# Designing an antibody against a HicB-like antitoxin protein

Our target was a HicB-like antitoxin domain-containing protein from Pseudonocardia dioxanivorans, and the sequence here may be just one domain of it. The site we will look at is largely helical and rich in arginine and glutamate, with some nonpolar side chains and contributions from nearby strands and loops.

Here is the target: MSTPVGTSLAELLAVPYVMDVQAVRRDDGEWVCRVSYDELPGCVAEGRTPYEALTRLERRRVEILTELHRAGAVPSAPRAPLRI

Here is the antibody Fv we started from: VH: EVQLQQSGPELVQPGASVKISCKTSGYDLGDYFMHWVKQSHGKSLEWIGGILPAYGIASYKQSFKDKATLTVDKSSSTAYMELNSLTSEDSAVYYCATSFKEYWGQGTLVTVSA VL: DILLTQSPAILSVSPGERVSFSCRASQSVEKNLHWFQQRINGSPRLLIEYVTELQSGIPSRFSGSGSGTDFTLTINSVESEDIADYYCQQGGHSPGTFGSGTKLEIK

Computed backbone of the complex, before any changes:
């Protein structure tokens, strides 16, 4: 289900997407934290710590949603909630 | 490592068009918002616009909306900026830069002859 | 558009001195204020992101402070390699804008 046309930026920024978090070991032996919202293509960040990675991801999310809103484009709807 | 390699300097006549390339390596072009920035001689930096390749969407500063066109070719990992209807006021160095501006191309000098 | 006014236009100091660069915004940009270095014939280089976040590979003699409308970049002990132009940049309001720049000279 896509986000309705004409949604305000504030409403877009409030949409909860599922975050994927991974610890990734590079070929040089360094660990990085990789975070993404797979439901928002291009919304990916890495950091030396989880805090750095999450901070970058949030800035990336805001950047993407702001530009989609400016263009009148509709981002993907979030994944259905997990059911237990 | 991330690298942005821009095309070489251009000497062009007024009224012509120029297309500047920015070839990326060391990252997925679809993971970044690519910015383009103008720097006229002796002046500060001016944002022209940016492109979000994952969505095929470009945004422009109002003053550049009819001047610049931003595109990407994902298969060659290259972003492009085309400047049209060139005048002497378009003579500048033009840069590409990544989303957080932590990586910049080396700059492309455009000189519009009288 | 947000106007970023940098002062002074030129700073001339001796090696080892402490120097501060001022950036004033025409309206609040909160902490969305970044600092760049540009050496002669070079590309801009990001030094500090979000007022205080020193980028990887940037010497610890660089630091930033401020919030809202008044921001400062400081070099604790200036070295000859620091000869450059310095720009502030805001990303809190569209379009992003750059300051007028301050040239650092070493005497």
């Amino acid at each position: 289900m896509s986000t309705p046309v004409g949604t305000s930026l504030a409403e877009l920024l409030a949409v909860p997407y599922v975050m994927d978090v991974q610890a990734v070991r590079r070929d040089d032996g360094e660990w990085v934290c990789r975070v993404s919202y797979d439901e928002l293509p291009g919304c990916v960040a890495e950091g030396r710590t989880p805090y750095e990675a999450l901070t970058r991801l949030e800035r990336r999310r805001v950047e993407i949603l702001t530009e989609l809103h400016r263009a009148g484009a509709v981002p993907s709807a979030p994944r259905a909630p997990l059911r237990i | 490592e991330v690298q942005l390699q821009q095309s070489g300097p251009e000497l062009v006549q007024p009224g012509a068009s120029v297309k500047i390339s920015c070839k990326t390596s060391g990252y997925d072009l679809g993971d970044y918002f690519m910015h383009w920035v103008k720097q006229s001689h002796g002046k500060s930096l001016e944002w022209i616009g940016g492109i979000l390749p994952a969505y095929g969407i470009a945004s422009y500063k109002q003053s550049f909306k009819d001047k610049a066109t931003l595109t990407v070719d994902k298969s060659s990992s290259t972003a492009y900026m085309e400047l049209n209807s060139l005048t002497s006021e378009d003579s500048a160095v033009y840069y590409c830069a990544t989303s957080f501006k932590e990586y910049w191309g080396q700059g492309t000098l455009v000189t519009v002859s009288a | 558009d947000i106007l970023l006014t940098q002062s002074p236009a030129i700073l001339s100091v001796s090696p080892g001195e402490r120097v501060s660069f001022s950036c004033r915004a025409s309206q609040s940009v909160e902490k969305n204020l970044h600092w760049f270095q540009q050496r002669i014939n070079g590309s801009p280089r990001l030094l500090i992101e979000y007022v205080t976040e020193l980028q990887s590979g940037i010497p610890s003699r660089f630091s930033g402070s401020g919030s809202g409308t008044d921001f400062t970049l400081t070099i604790n002990s200036v070295e000859s390699e620091d000869i450059a132009d310095y720009y502030c940049q805001q990303g809190g309001h569209s379009p992003g804008t750059f300051g007028s720049g301050t040239k650092l000279e070493i005497k």

Bear in mind that every structure and every change in binding was computed by a model, not measured. Numbering is sequential along each chain. Antibody residues carry the label VH or VL, and all others belong to the target.

## 1. VH Y32R and VH S99E

The first mutant paired VH Y32R in CDR-H1 with VH S99E in CDR-H3. The starting antibody could not be placed reliably on the target, so what the old residues touched was unknown.

The model suggested that the pair left affinity lower than before. The mutant's placement was also uncertain, leaving no contacts to explain the result, and the starting design remained the current lead.

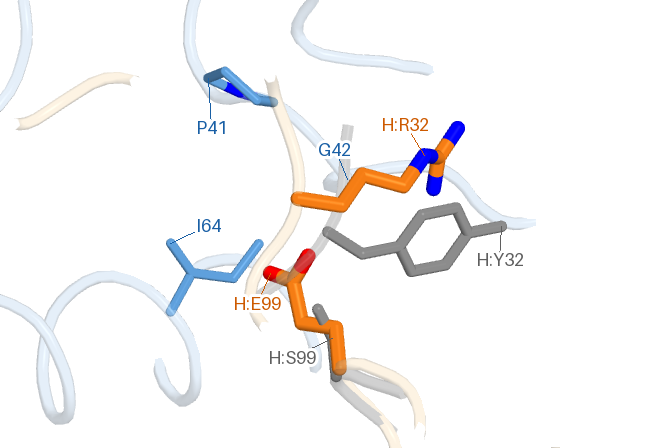
VH S99E and VH Y32R are shown with target P41, G42 and I64, with old side chains in gray, new ones in orange and target residues in blue. These views use one predicted model apiece and draw its polar contacts as dashes; only those that persist from model to model count as bonds in the text.

## 2. VH S59W and VH F100E

Next came VH S59W in CDR-H2 and VH F100E in CDR-H3, where the old residues likewise had no known partners.

The model said that these mutations weakened the interface. No trustworthy pose emerged to tell us why, and neither was kept.

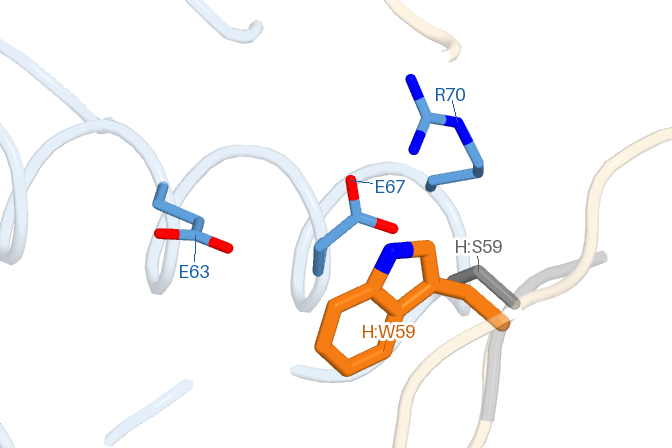
VH S59W is shown with target E63, E67 and R70.

## 3. VL E53F

VL E53F exchanged a CDR-L2 glutamate, whose contacts were unknown, for an aromatic ring.

In its presence, predicted binding appeared enhanced, and this mutant became the current lead. The antibody now had a credible pose, with VL F53 resting against target Y51, E52, T55 and R56. The ring probably covered nonpolar parts of these helical side chains, whereas glutamate would have brought a negative charge close to target E52.

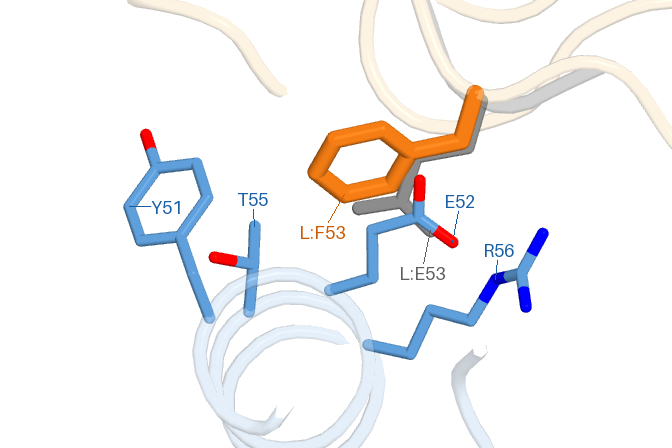
VL E53F is shown with target Y51, E52, T55 and R56.

## 4. VH Y55G, VL E49R, VL Y50F and VL P95E

This mutant combined VH Y55G, VL E49R, VL Y50F and VL P95E. VH Y55 had lain against target P41 and L68, and framework residue VL E49 had formed salt bridges with R56 and R60. VL Y50 had met T55 and R59, while VL P95 had no regular partner.

The model suggested far lower affinity, so the set was dropped. The pose became uncertain. Removing a packing ring and putting arginine opposite arginines were both plausible causes, though their effects could not be separated.

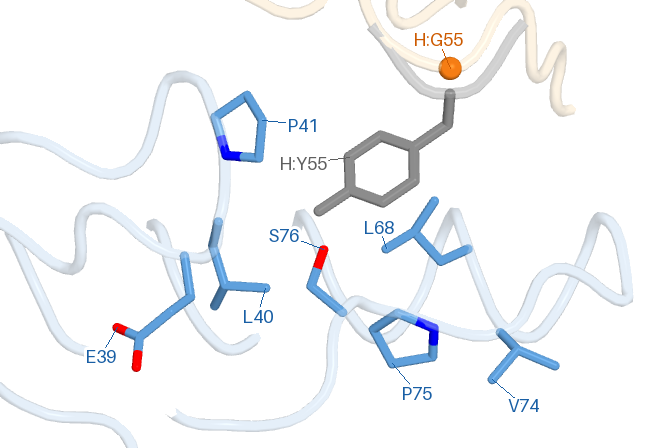
VH Y55G is shown with target residues including P41 and L68.

## 5. VH F100W

VH F100W enlarged a CDR-H3 ring that had rested against target R60 and E63.

The model said that this left the interface about as strong as before, and the current lead stood. Tryptophan contacted R56 and R60, so the larger ring seemed to trade one neighbor for another without a net benefit.

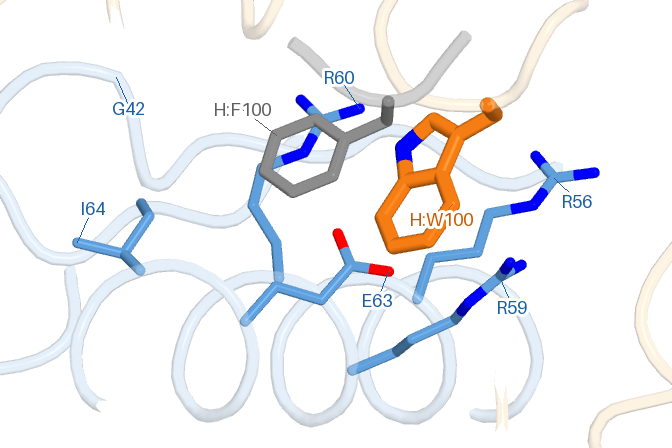
VH F100W is shown with target residues including R56, R60 and E63.

## 6. VH E102V, VL N32D, VL E49P and VL G91P

Here the mutations were VH E102V, VL N32D, VL E49P and VL G91P. VH E102 had made no consistent contact, VL N32 had grazed target R59 and E63, and VL G91 had grazed E63. VL E49 had paired with R56 and R60.

With these changes, predicted binding appeared greatly diminished, and they were discarded. No reliable pose remained. Losing the salt bridges may have mattered, as may introducing prolines, which constrain the backbone.

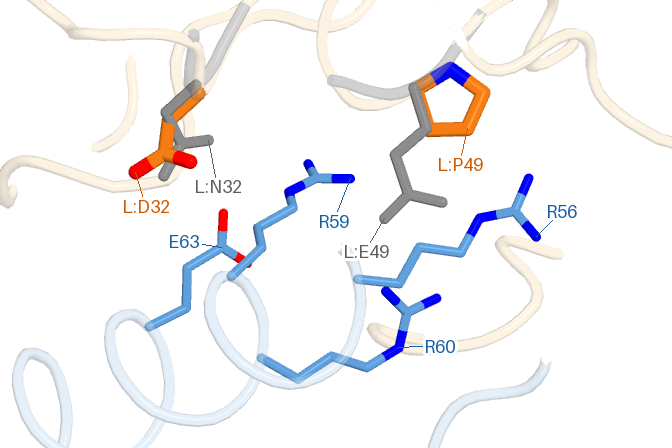
VL N32D and VL E49P are shown with target R56, R59, R60 and E63.

## 7. VH I57V, VH F100L, VL N32Y and VL F53E

VH I57V shortened a side chain touching target A71 and A73, and VH F100L replaced the ring beside R60 and E63. VL N32Y enlarged a marginal contact, while VL F53E restored glutamate at the patch around target Y51.

The model suggested that affinity fell far below the current lead's, and it could no longer place the antibody. The VL F53E reversal was the natural suspect, given mutant 3, although the others could have contributed.

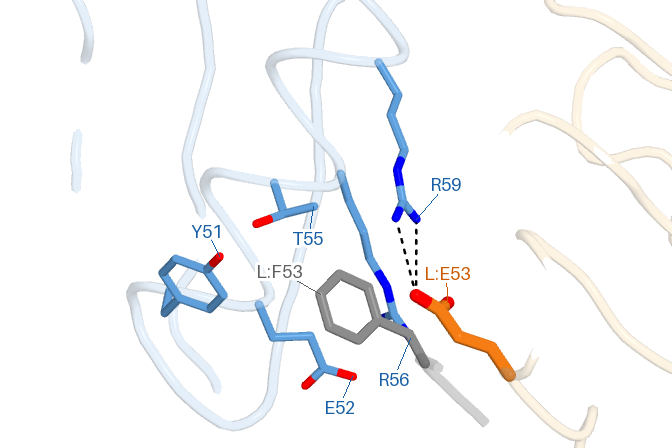
VL F53E is shown with target Y51, E52, T55, R56 and R59.

## 8. VH F100D, VL H34Y, VL F53D and VL Q55D

VH F100D and VL F53D replaced the rings beside target R60 and Y51, respectively. They came with VL H34Y, where histidine had brushed R59, and VL Q55D, where glutamine had hydrogen-bonded to R56.

The model said that the combination weakened the interface, and it was set aside. Its contacts were unresolved, but adding acids near an arginine-rich surface apparently did not make up for what was removed.

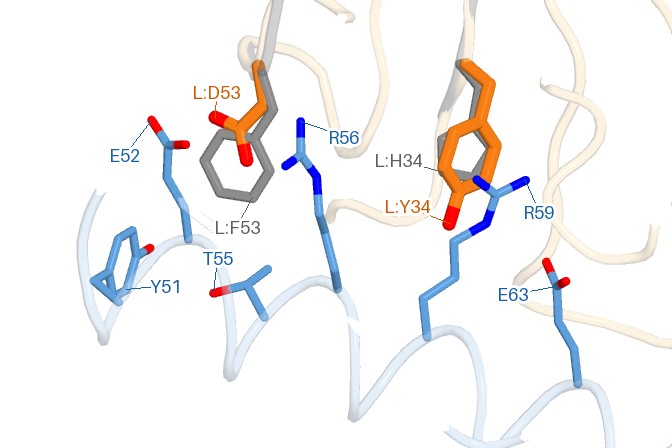
VL F53D and VL H34Y are shown with target residues including Y51, E52, R56 and R59.

## 9. VH A54L, VH Y55F, VL H34N and VL F53S

This mutant carried VH A54L, VH Y55F, VL H34N and VL F53S. Both old VH residues had touched target P41, with VH Y55 also reaching L68. VL H34 had skimmed R59, and VL F53 had covered the Y51 patch.

In their presence, predicted binding appeared sharply diminished, and none was kept. There was no dependable pose. Serine was probably too small to replace the VL ring, and the CDR-H2 changes may also have disturbed the fit at P41.

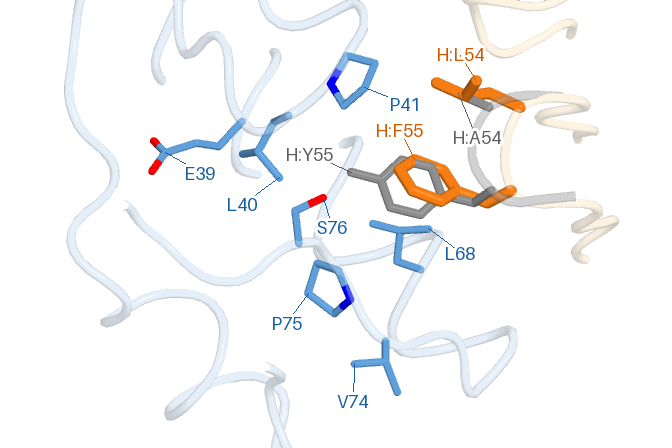
VH Y55F and VH A54L are shown with target residues including L40, P41 and L68.

## 10. VH F100A, VL N32Y, VL F53E and VL Q55A

VH F100A removed the ring beside target R60 and E63, and VL Q55A removed the group hydrogen-bonded to R56. With them came VL N32Y, near R59 and E63, and VL F53E, at the Y51 patch.

The model suggested much lower affinity, and the current lead stayed. With the pose lost, we could only infer that stripping away these contacts, particularly the VL ring, was costly.

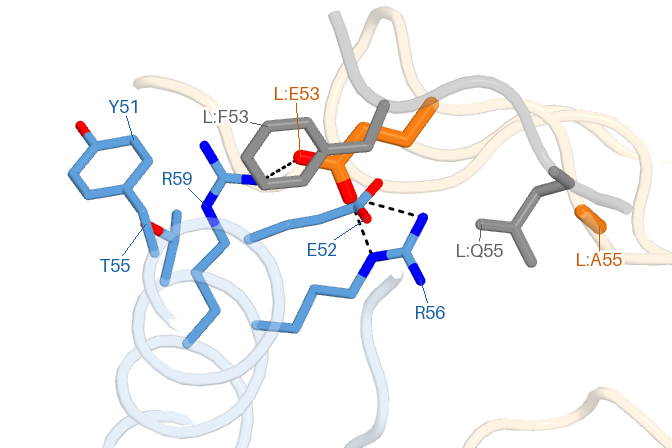
VL F53E and VL Q55A are shown with target Y51, E52, T55, R56 and R59.

## 11. VH F33R, VL N32Y, VL F53E and VL H93D

VH F33R replaced a CDR-H1 ring lying against target E67, and VL H93D changed a residue with no lasting contact. VL N32Y and VL F53E again altered the residues by R59 and Y51, respectively.

The model said that this set greatly weakened the interface, and it was rejected without a reliable pose. Every mutant carrying VL F53E had fared similarly, but each also carried VL N32Y, so the blame could be shared.

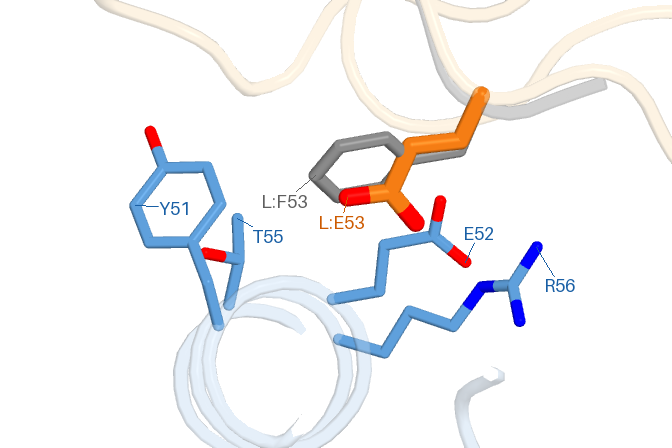
VL F53E is shown with target Y51, E52, T55 and R56.

## 12. VH F33R and VL G96Y

Here VH F33R, at the ring beside target E67, was paired with VL G96Y, at a CDR-L3 glycine with no stable contact.

With this pair, predicted binding appeared greatly enhanced, and the mutant became the current lead. The pose shifted. VH R33 lay against E67, and VL Y96 hydrogen-bonded to E63. Elsewhere, VH Y32 gained contact with R60, VH L52 reached E67, and VH Y55 hydrogen-bonded to the backbone of P41.

A positive charge and a hydroxyl plausibly suited this acidic stretch of helix, though neither mutation was tested alone. Notice that VH F33R was also in mutant 11: a losing combination need not condemn each of its members.

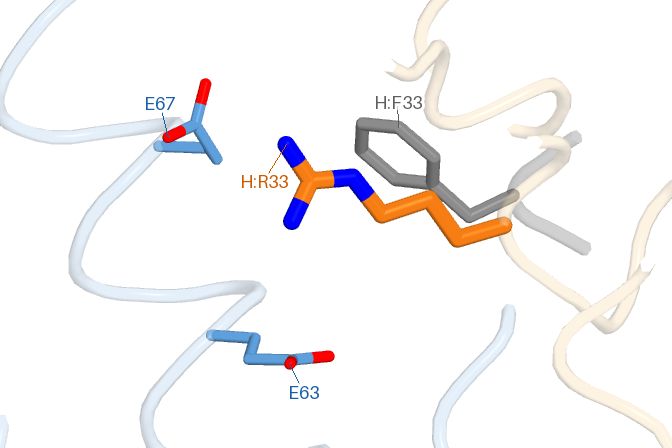
VH F33R is shown with target E63 and E67.

## 13. VH Y32F, VH Y55F, VH S99K and VL G91S

VH Y32F and VH Y55F each removed a hydroxyl. VH Y32 had touched target V44 and R60, while VH Y55 had packed against P41, I64 and L68 and bonded to the P41 backbone. VH S99K and VL G91S changed residues whose backbones hydrogen-bonded to R60 and R59, respectively.

The model suggested lower affinity, and the set was dropped. In a shifted pose, VH F32 touched G42 and V44, VH F55 kept only L68, and VH K99 and VL S91 had no steady partners. VL G92 also lost its backbone bond to R59. The lost hydrogen bonds probably outweighed gains such as a salt bridge from VL E30 to R59.

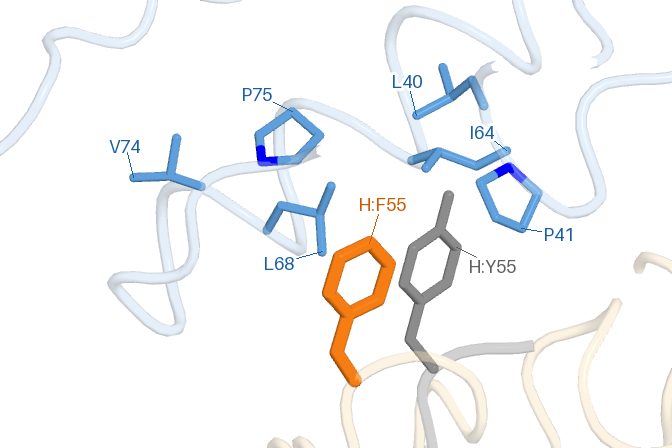
VH Y55F is shown with target residues including P41, I64 and L68.

## 14. VL Q55W and VL G91N

VL Q55W replaced a glutamine that only brushed target R56 in the current lead. VL G91N added a side chain to the glycine whose backbone bonded to R59.

The model said that the pair weakened the interface, so neither was kept. VL W55 packed against R56 and VL N91 retained the backbone bond, but neighboring VL G92 lost its own bond to R59. The loop may have been disturbed, although the bulky tryptophan could also have been responsible.

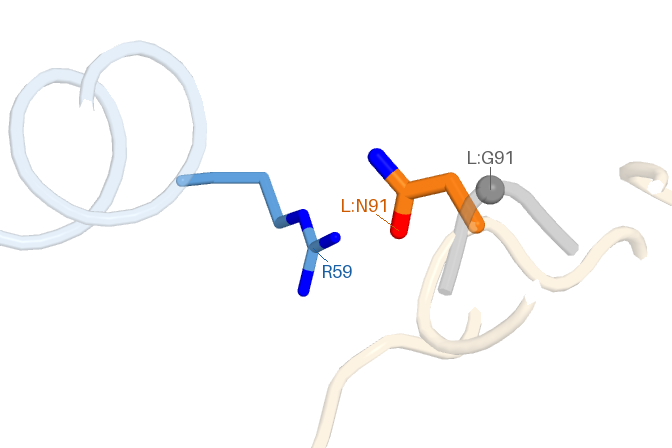
VL G91N is shown with target R59.

## 15. VH G30D, VH G56N, VH F100V and VH E102G

This mutant combined VH G30D, VH G56N, VH F100V and VH E102G. In the current lead, VH G30 just reached target G42 and VH F100 only grazed R60. The other two had no consistent contact.

In their presence, predicted binding appeared enhanced, and all four entered the current lead. The new residues were as peripheral as the old, though VH R33 gained contact with E63. An indirect adjustment of the loops was possible, but the mutated residues' own contacts did not explain the gain.

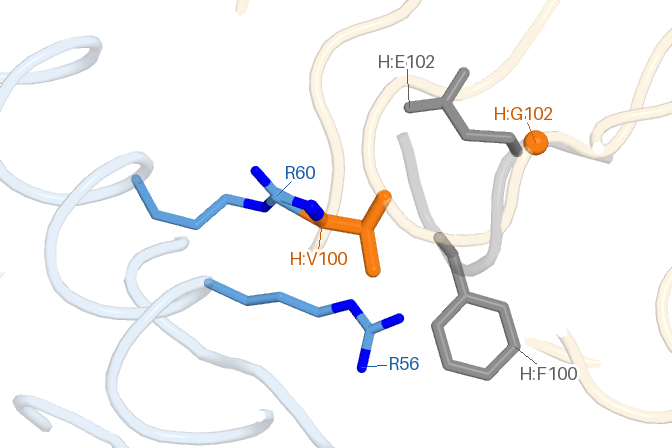
VH F100V and VH E102G are shown with target R56 and R60.

## 16. VH H35Y and VL G91L

VH H35Y changed a CDR-H1 histidine in light contact with target E63, and VL G91L changed the glycine bonded to R59.

The model suggested that these left affinity lower than before, and they were not kept. Yet VH Y35 hydrogen-bonded to E63, and VL L91 preserved the backbone bond to R59. Those contacts did not explain the loss, and crowding by the larger side chains was only a possibility.

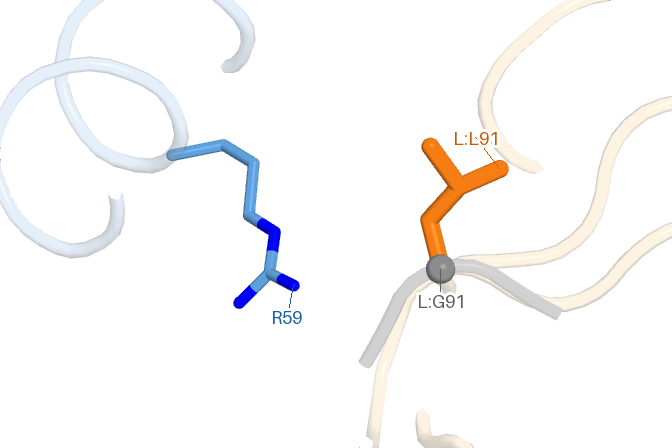
VL G91L is shown with target R59.

## What this target wants from a binder

The best design was mutant 15, predicted to bind far better than the start and with a confidently modelled interface. It carried VL E53F, VL G96Y, VH G30D, VH F33R, VH G56N, VH F100V and VH E102G.

Here is its sequence: VH: EVQLQQSGPELVQPGASVKISCKTSGYDLDDYRMHWVKQSHGKSLEWIGGILPAYNIASYKQSFKDKATLTVDKSSSTAYMELNSLTSEDSAVYYCATSVKGYWGQGTLVTVSA VL: DILLTQSPAILSVSPGERVSFSCRASQSVEKNLHWFQQRINGSPRLLIEYVTFLQSGIPSRFSGSGSGTDFTLTINSVESEDIADYYCQQGGHSPYTFGSGTKLEIK

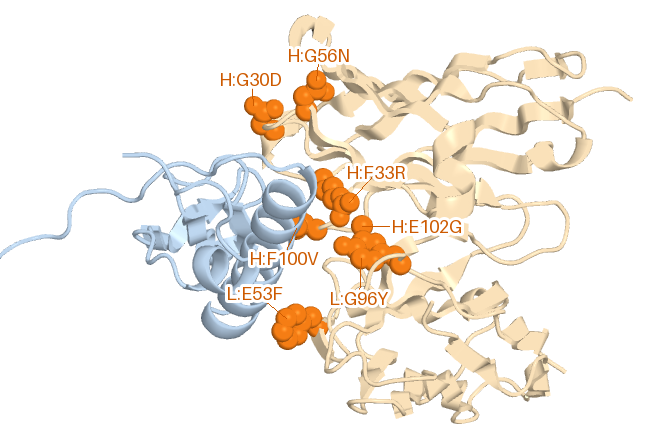
The final complex is shown with the target in pale blue, the antibody in pale orange and side chains that differ from the start as orange spheres.

The predictions favored an aromatic ring at VL 53, against target Y51, E52 and T55, and this was the only gain traced to a single mutation. Nearby, the favored design met R56 with acidic VL E49 and polar VL Q55, and laid the ring of VL Y50 across T55, R56 and R59.

Farther along, the predictions favored positive charge and hydrogen-bond donors facing target E63 and E67. VH R33 formed salt bridges with both, VL Y96 bonded to E63, and VH S59 bonded to E67. CDR-H2 supplied nonpolar packing against P41, I64, L68 and A71 through VH L52, VH A54, VH Y55 and VH I57, with the tyrosine also bonding to the P41 backbone. VH 100 was more tolerant, accepting tryptophan in one setting and valine in another.

The warnings came mostly from combined mutations, so they are less certain. The predictions disfavored designs that put an acidic or small polar residue at VL 53, removed the acid at VL 49, gave up the tyrosine at VH 55, or replaced the glycine at VL 91 beside target R59.